Researcher: The target is an endonuclease from the Bacteroidota/Chlorobiota group.

Target sequence: MKLQEGYHTYYIYIITNKSKTVLYTGVTNSLKTRLHQHSENCITGKITFASRYKVEFLLYYEKFTWIQEAISREKEIKGWRRDKKMELIKTINPDLDFLNYLFV

Starting minibinder sequence: MIAILRRLLPALERLARNPFFKPEARLMQRAVRRRIARGGKAKSLPVAPPVRSPKGPDYEFFAALARGKGGYYPYEIALERLEQ

Predicted structure:
């Protein structure tokens, strides 16, 4: 799906494994592509990064139109302990639903 | 609480037509429907993910949803944008 013409979109995001024991924070210009690739790899059995983590489930994101704000925010969040990341996630996702369906 | 939740659903459907806000609108629709299913007993309205974008009617409606503060007033402003 193409976003609004004339705007660049950047995301910071937090993804997890099925059991929600691992949190990974990243930044991307295409959350749909990133999540789709992980989902496809799990289905086909392809492992593009250490299979022991299987981190593919989206818990949280923030949207930006300026890359430096997204990079700055991602760096900030990466430095947080798990509890603080979980508090942020719960501000918009208190039930900790997997949000991948938003980017199909 | 439940009255404003039910009024938000058509507004969110209109917001979902904007490709830029579609994921946020879908997330909010789910959150609103869940609160309605629980009889509107939740103590707070749902909050949207932070988004920065150019101004416009959809942005102003979304910004009211994203703040989620001040009780029902920001949502009443958001609903008034439906007539725009």
């Amino acid at each position: 799906m193409k976003l609004q013409e004339g705007y660049h979109t950047y995301y910071i995001y937090i993804i997890t494994n099925k059991s929600k024991t691992v949190l990974y924070t990243g930044v991307t210009n295409s959350l749909k592509t990133r999540l789709h690739q992980h989902s496809e790899n799990c289905i086909t059995g392809k492992i593009t990064f250490a299979s022991r983590y299987k981190v593919e489930f989206l818990l949280y994101y923030e949207k930006f139109t300026w890359i430096q704000e997204a990079i700055s925010r991602e760096k900030e969040i990466k430095g947080w302990r798990r509890d603080k990341k979980m508090e942020l996630i719960k501000t918009i996702n208190p039930d900790l639903d997997f949000l991948n369906y938003l980017f199909v | 609480m439940i009255a404003i939740l039910r009024r938000l659903l058509p507004a969110l459907e209109r917001l979902a037509r904007n490709p830029f806000f579609k994921p946020e609108a879908r997330l909010m629709q789910r959150a609103v429907r869940r609160r309605i299913a629980r009889g509107g007993k939740a103590k707070s309205l749902p909050v949207a993910p932070p988004v920065r974008s150019p101004k416009g009617p959809d942005y102003e409606f979304f910004a009211a949803l994203a703040r989620g503060k001040g009780g029902y007033y920001p949502y009443e402003i958001a609903l008034e944008r439906l007539e725009q």

Modeller: All structures and binding outcomes discussed here are computed predictions rather than measurements.

Researcher: The binder's Tyr59, in helix 3, makes no steady contact with the target. Does Tyr59→Ala help or hurt?

Modeller: It helps predicted binding, and this mutant becomes the working design. Ala59 only grazes the target's Leu3, which hardly explains the gain. Removing a bulky ring may let the helix settle more comfortably.

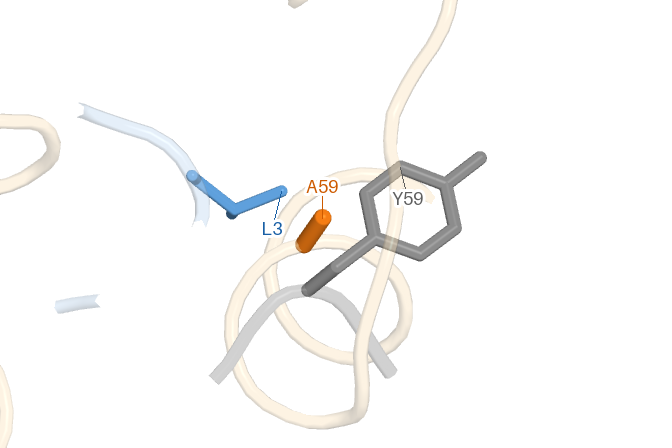
Tyr59→Ala beside the target's Leu3, with the old side chain in gray, the new one in orange and the target in blue. Dashes in these pictures mark polar contacts in a single prediction; the text follows the consensus of the predictions, so the two can differ.

Researcher: The binder's Ile77, in helix 4, has no lasting target contact. Tighter or looser binding after Ile77→Arg?

Modeller: Neither, really, in the prediction, so Ile77 stays. Arginine doesn't engage the target either, which probably explains why the added charge matters little.

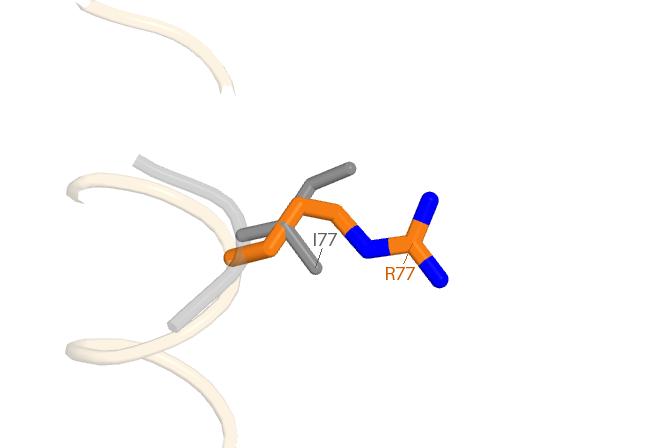
Ile77→Arg, with no target residue close enough to draw.

Researcher: The binder's loop residue Pro50 rests against the target's Glu62 and shares a backbone hydrogen bond with its Lys63. Summarise the binding consequence of Pro50→Ile.

Modeller: Predicted binding is essentially unaltered, and Pro50 stays. Isoleucine keeps both contacts, while the binder's Phe20 meets the target's Tyr7. A bond between backbones can survive a new side chain if the loop holds its shape.

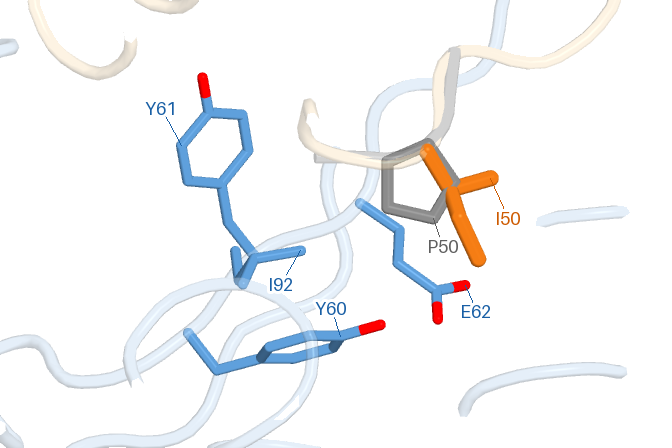
Pro50→Ile with the target's Tyr60, Tyr61, Glu62 and Ile92.

Researcher: The binder's loop residue Phe20 lies against the target's Gln4 and Lys63, hydrogen-bonding to the latter through its backbone. Pro50 has the contacts just described. Does Phe20→Gly/Pro50→Leu help or hurt?

Modeller: It hurts in the model and is dropped. Gly20 keeps the hydrogen bond but loses the packing, Leu50 loses its backbone bond, and neighbouring Pro49 leaves the target's Tyr61 and Ile92. New contacts from the binder's Glu24 and Arg30 apparently can't compensate. Either substitution could be responsible.

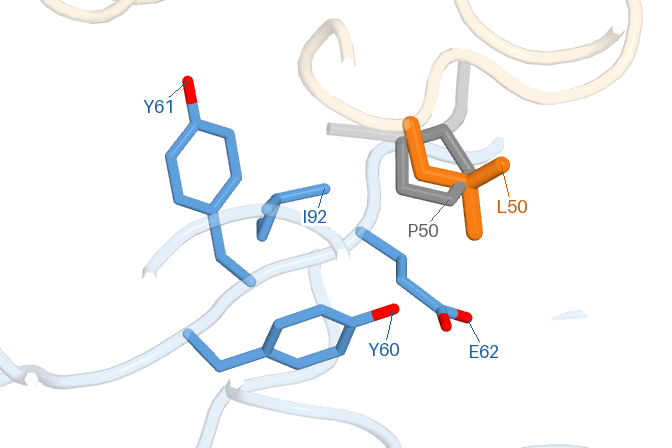
Pro50→Leu with the target's Tyr60, Tyr61, Glu62 and Ile92.

Researcher: Pro19, in a binder loop, just brushes the target's Gln4. Tighter or looser after Pro19→His?

Modeller: Neither, as modelled, so Pro19 remains. Histidine finds no steady partner, suggesting that this position contributes little to the interface.

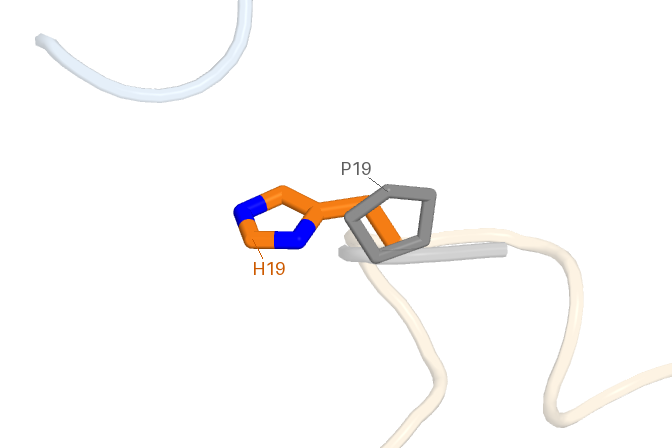
Pro19→His, with no target residue near enough to show.

Researcher: Pro23, in the binder's helix 2, sits against the target's Phe103. What is the consequence of Pro23→Ile?

Modeller: Reduced predicted binding, so Pro23 stays. Isoleucine touches the target's Leu102 as well as Phe103, and contacts appear elsewhere with its Tyr7 and Tyr101. Those gains don't explain the decline. Perhaps a larger, branched side chain fits awkwardly here.

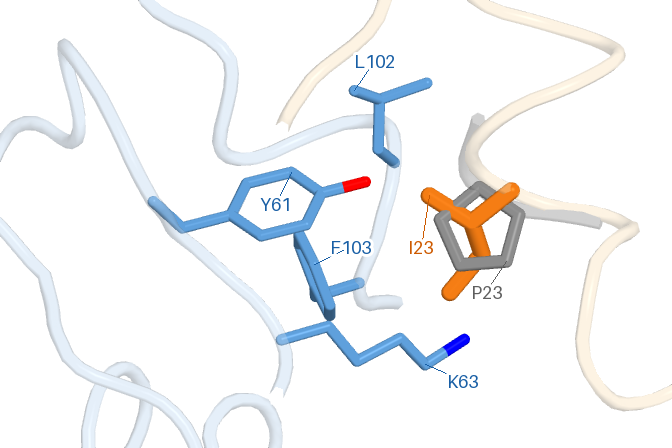
Pro23→Ile among the target's Tyr61, Lys63, Leu102 and Phe103.

Researcher: The binder's Pro23 touches the target's Phe103, and its loop residue Pro49 nestles against the target's Tyr61 and Ile92. Does Pro23→Ala/Pro49→Ala help or hurt?

Modeller: Neither, by prediction, and both prolines stay. Ala23 still meets Phe103, while Ala49 keeps Tyr61 but loses Ile92. A small nonpolar side chain seems able to do much of proline's job at both sites.

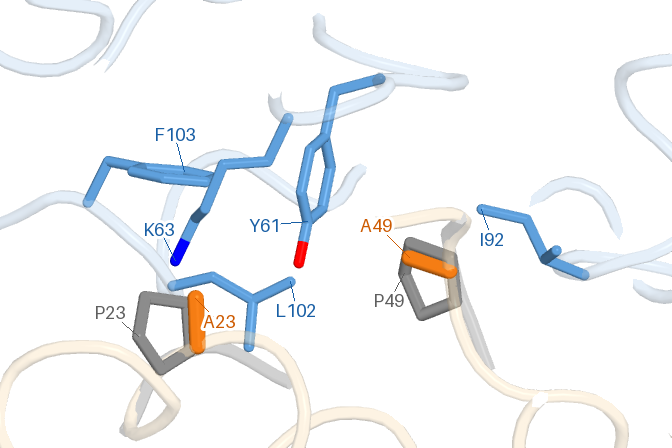
Pro23→Ala/Pro49→Ala with the target's Tyr61, Lys63, Ile92, Leu102 and Phe103.

Researcher: With the binder's Pro49 lying on the target's Tyr61 and Ile92, is binding tighter or looser after Pro49→Gly?

Modeller: Far looser, the model predicts, and the mutant is discarded. No reliable bound arrangement emerges, so its contacts are unknown. Glycine offers no side chain to this hydrophobic patch and probably makes the loop too flexible.

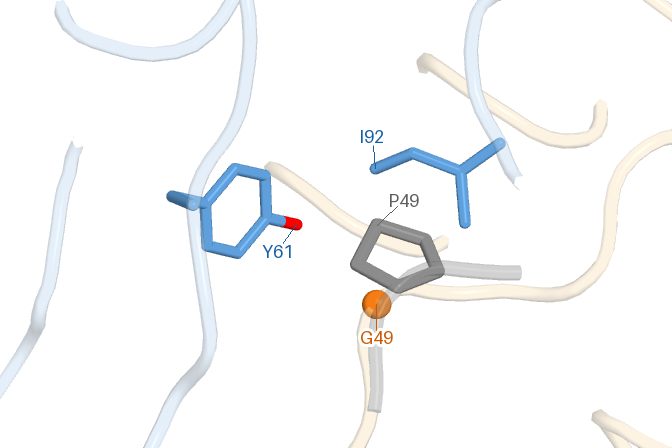
Pro49→Gly beside the target's Tyr61 and Ile92.

Researcher: Ala48, in the same binder loop, skims the target's Ile92. Summarise the effect of Ala48→Val.

Modeller: Computed binding is reduced, so valine isn't kept. It skims Ile92 just as alanine does, leaving the contacts uninformative. Branching close to the backbone may favor a less suitable loop shape.

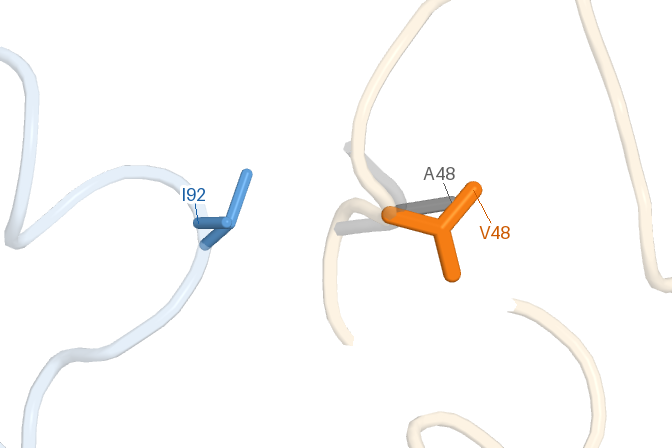
Ala48→Val beside the target's Ile92.

Researcher: The binder's loop residue Ser53 hydrogen-bonds to the target's Glu69. Does Ser53→Tyr help or hurt?

Modeller: Neither, in the prediction, and Ser53 remains. Tyrosine trades that bond for glancing contact with the target's Tyr7 and Thr65, so the bond appears dispensable.

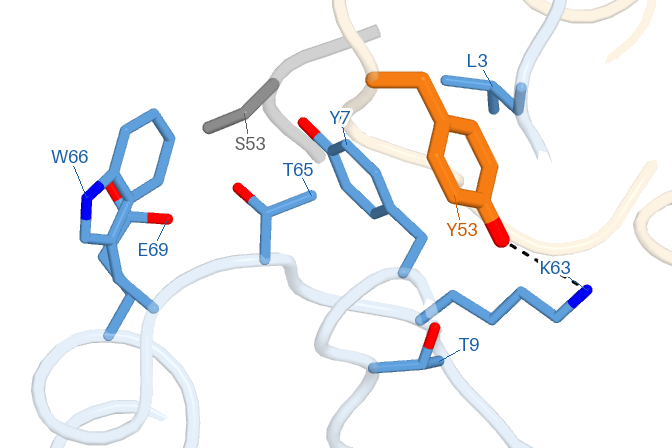
Ser53→Tyr with target residues including Tyr7, Thr65, Trp66 and Glu69.

Researcher: The binder's Pro49 contacts the target's Tyr61 and Ile92, and Ser53 bonds to the target's Glu69. Tighter or looser after Pro49→Tyr/Ser53→Phe?

Modeller: Much looser, as computed, so neither is kept. Tyr49 loses Tyr61 and scarcely reaches Ile92, while Phe53 leans on the target's Thr65 without bonding to Glu69. Since position 53 tolerates tyrosine, bulk at 49 is the likelier problem, though the pair doesn't isolate it.

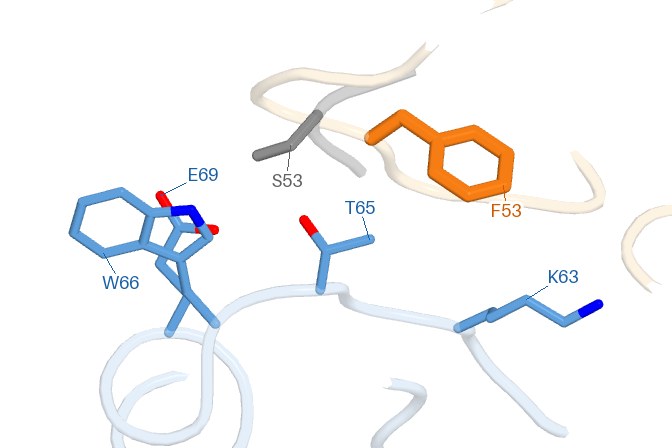
Ser53→Phe with the target's Lys63, Thr65, Trp66 and Glu69.

Researcher: Arg34, in the binder's helix 2, lies against the target's Asp95 and forms salt bridges with both it and Asp97. What does Arg34→Asn do to binding?

Modeller: It leaves predicted binding about the same, and Arg34 stays. Asparagine makes no steady target contact. The bridges may bring little net benefit, as is common when water competes for charged groups.

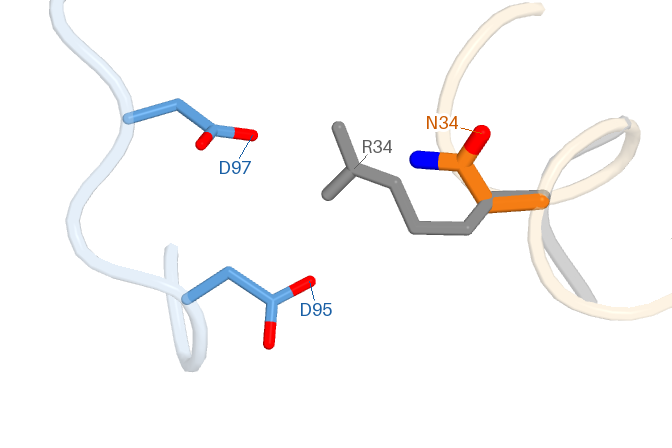
Arg34→Asn with the target's Asp95 and Asp97.

Researcher: At that same arginine, bridging the target's two aspartates, does Arg34→Tyr help or hurt?

Modeller: It hurts badly in the prediction and is dropped. The model can't place this mutant on the target with confidence. Because asparagine is tolerated, lost charge alone is an unlikely cause; the rigid aromatic ring may not fit beside this acidic loop.

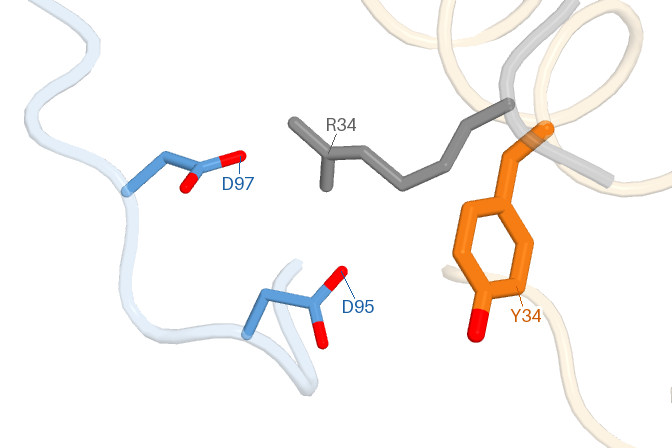
Arg34→Tyr, laid onto the earlier design's pose, with the target's Asp95 and Asp97.

Researcher: The binder's Arg26, in helix 2, brushes the target's Tyr101 and Leu102, while Glu60, in binder helix 3, has no steady target contact. Tighter or looser after Arg26→Ile/Glu60→Ala?

Modeller: Tighter, by prediction, and both join Ala59 in the working design. Ile26 settles against Leu102, the binder's Arg30 gains packing with Tyr101, and Ala60 stays out of contact. A hydrophobic side chain plausibly suits that leucine better than a charged one, but neither substitution can be credited alone.

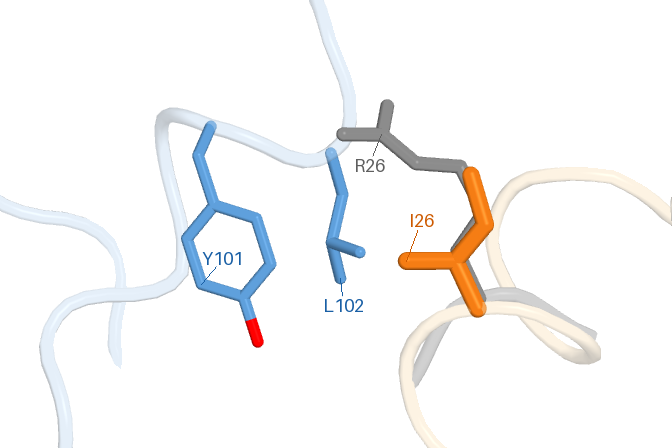
Arg26→Ile with the target's Tyr101 and Leu102.

Researcher: The binder's Ala48 makes only light contact with the target's Ile92. Summarise the consequence of Ala48→Pro.

Modeller: Greatly enhanced predicted binding, so Pro48 enters the working design. It still only grazes Ile92, but further along the loop Ser53 hydrogen-bonds to the target's Thr65 and Glu69, and Lys55 rests on Thr65. The binder's Phe20 and Val51 lose their packing against the target's Lys63. Proline restricts the backbone in a way valine doesn't, and may preset the loop in its bound shape.

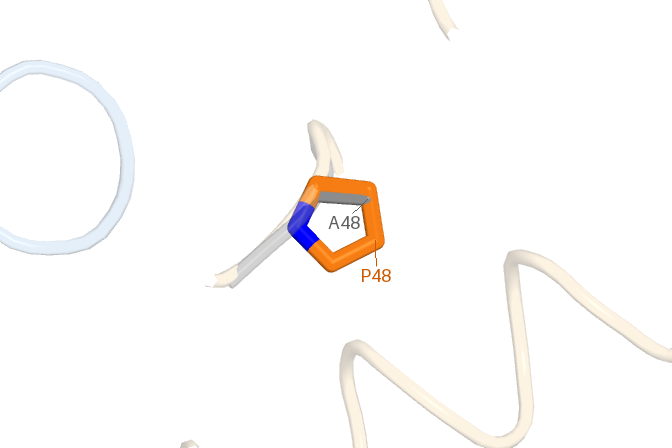
Ala48→Pro, with no target residue close enough to draw.

Researcher: Asn18, in a binder loop, has no regular partner on the target. Does Asn18→Ile help or hurt?

Modeller: It hurts modelled binding, so Asn18 stays. Isoleucine finds no partner either. The binder's Pro49 and Lys55 lose the target's Ile92 and Thr65 respectively, although Arg52 gains packing with the target's Glu62. The effect looks indirect, perhaps because asparagine supports turns that isoleucine adopts poorly.

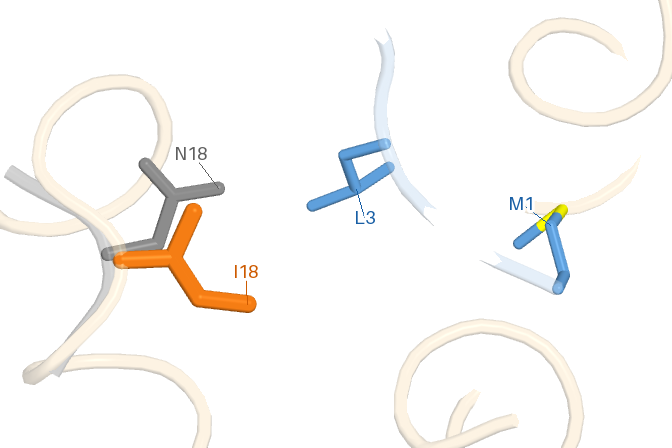
Asn18→Ile with the target's Met1 and Leu3.

Researcher: Asp58, in the binder's helix 3, makes no persistent target contact. Tighter or looser after Asp58→Leu?

Modeller: Looser in the prediction, and Asp58 remains. Leucine reaches the target's Tyr7, packing on its Lys63 returns, and the binder's Arg52 adds a backbone bond with the target's Thr65. These contacts don't account for the loss. Aspartate might stabilise the binder's own helix.

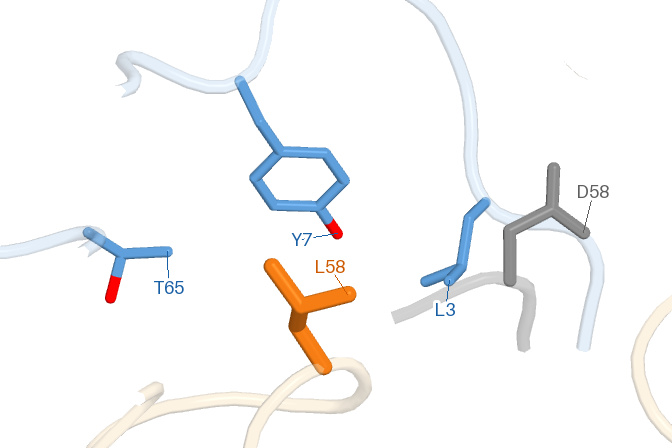
Asp58→Leu, with the old binder laid onto the new pose, beside the target's Leu3, Tyr7 and Thr65.

Researcher: The binder's loop residue Phe21 grazes the target's Lys63. Its Arg52 pairs backbones with that lysine, forms a salt bridge with the target's Glu62, and lies against the target's Phe64, near the like-charged Arg73. Summarise the effect of Phe21→Pro/Arg52→Asp.

Modeller: Sharply reduced predicted binding, so neither is kept. No trustworthy bound structure results. Aspartate could repel Glu62, and proline could distort its own loop, but their effects can't be separated.

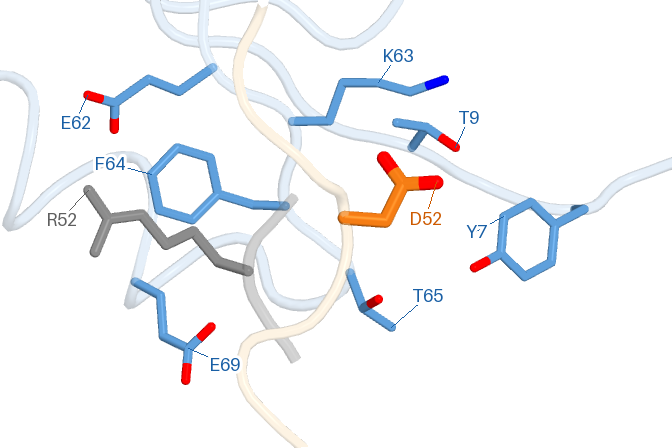
Arg52→Asp, laid onto the earlier design's pose, with target residues including Glu62, Lys63, Phe64 and Glu69.

Researcher: Glu24, in the binder's helix 2, sits against the target's Tyr61 and Lys63, with a hydrogen bond to the first and a salt bridge to the second. Does Glu24→Tyr help or hurt?

Modeller: It hurts severely in the model, so Glu24 stays. The mutant's placement on the target is uncertain. A carboxylate can satisfy both partners at once, whereas tyrosine lacks the charge and probably crowds the site.

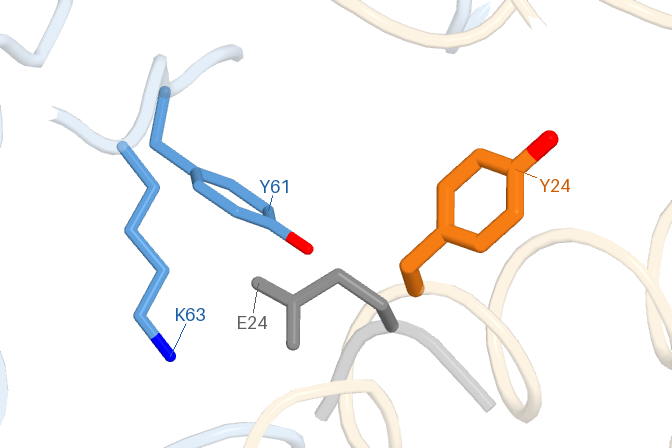
Glu24→Tyr with the target's Tyr61 and Lys63.

Researcher: Which design comes out best overall?

Modeller: The one carrying Arg26→Ile/Ala48→Pro/Tyr59→Ala/Glu60→Ala. It is predicted to bind far better than the start, with a confidently modelled interface.

Final sequence: MIAILRRLLPALERLARNPFFKPEAILMQRAVRRRIARGGKAKSLPVPPPVRSPKGPDAAFFAALARGKGGYYPYEIALERLEQ

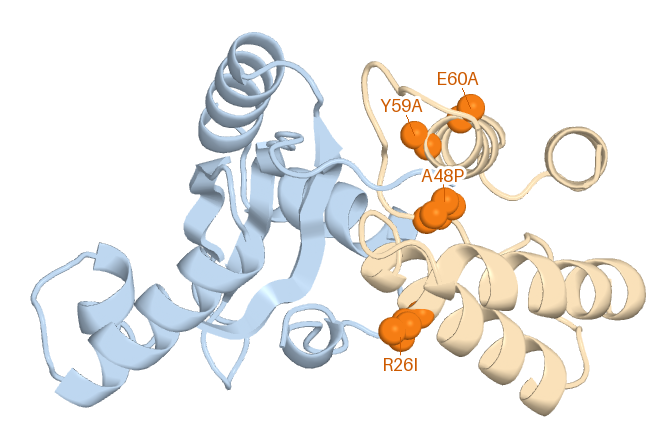
The whole final complex, with the target in pale blue, the binder in pale orange and the side chains that differ from the start as orange spheres.

Researcher: What does this target want from a binder?

Modeller: The predictions favor a helix and a loop meeting around the target's Tyr61 to Phe64 strand. On the binder's helix 2, they favor acidic Glu24 facing the target's Tyr61 and Lys63, a compact residue at 23 against its Phe103, and hydrophobic side chains at 26 and 27 against its Leu102. The binder's Arg30 meets the target's Tyr101, and Arg34 and Arg38 face its acidic loop, though asparagine also serves at 34. Just before the helix, aromatic Phe20 covers the target's Leu3, Gln4 and Tyr7.

In the binder's loop, they favor proline at 48, proline or alanine at 49 for the target's Tyr61, and backbone bonds from 50 and 52 to its Lys63, with Arg52 beside its Glu62. Away from the main contacts, they favor alanine at 59 and keeping Asn18 and Asp58.

They disfavor tyrosine at 24 or 34, isoleucine at 23, valine at 48, and glycine or probably a large ring at 49. Extra contacts alone don't ensure better predicted binding, and holding the loop in a suitable shape appears to matter at least as much.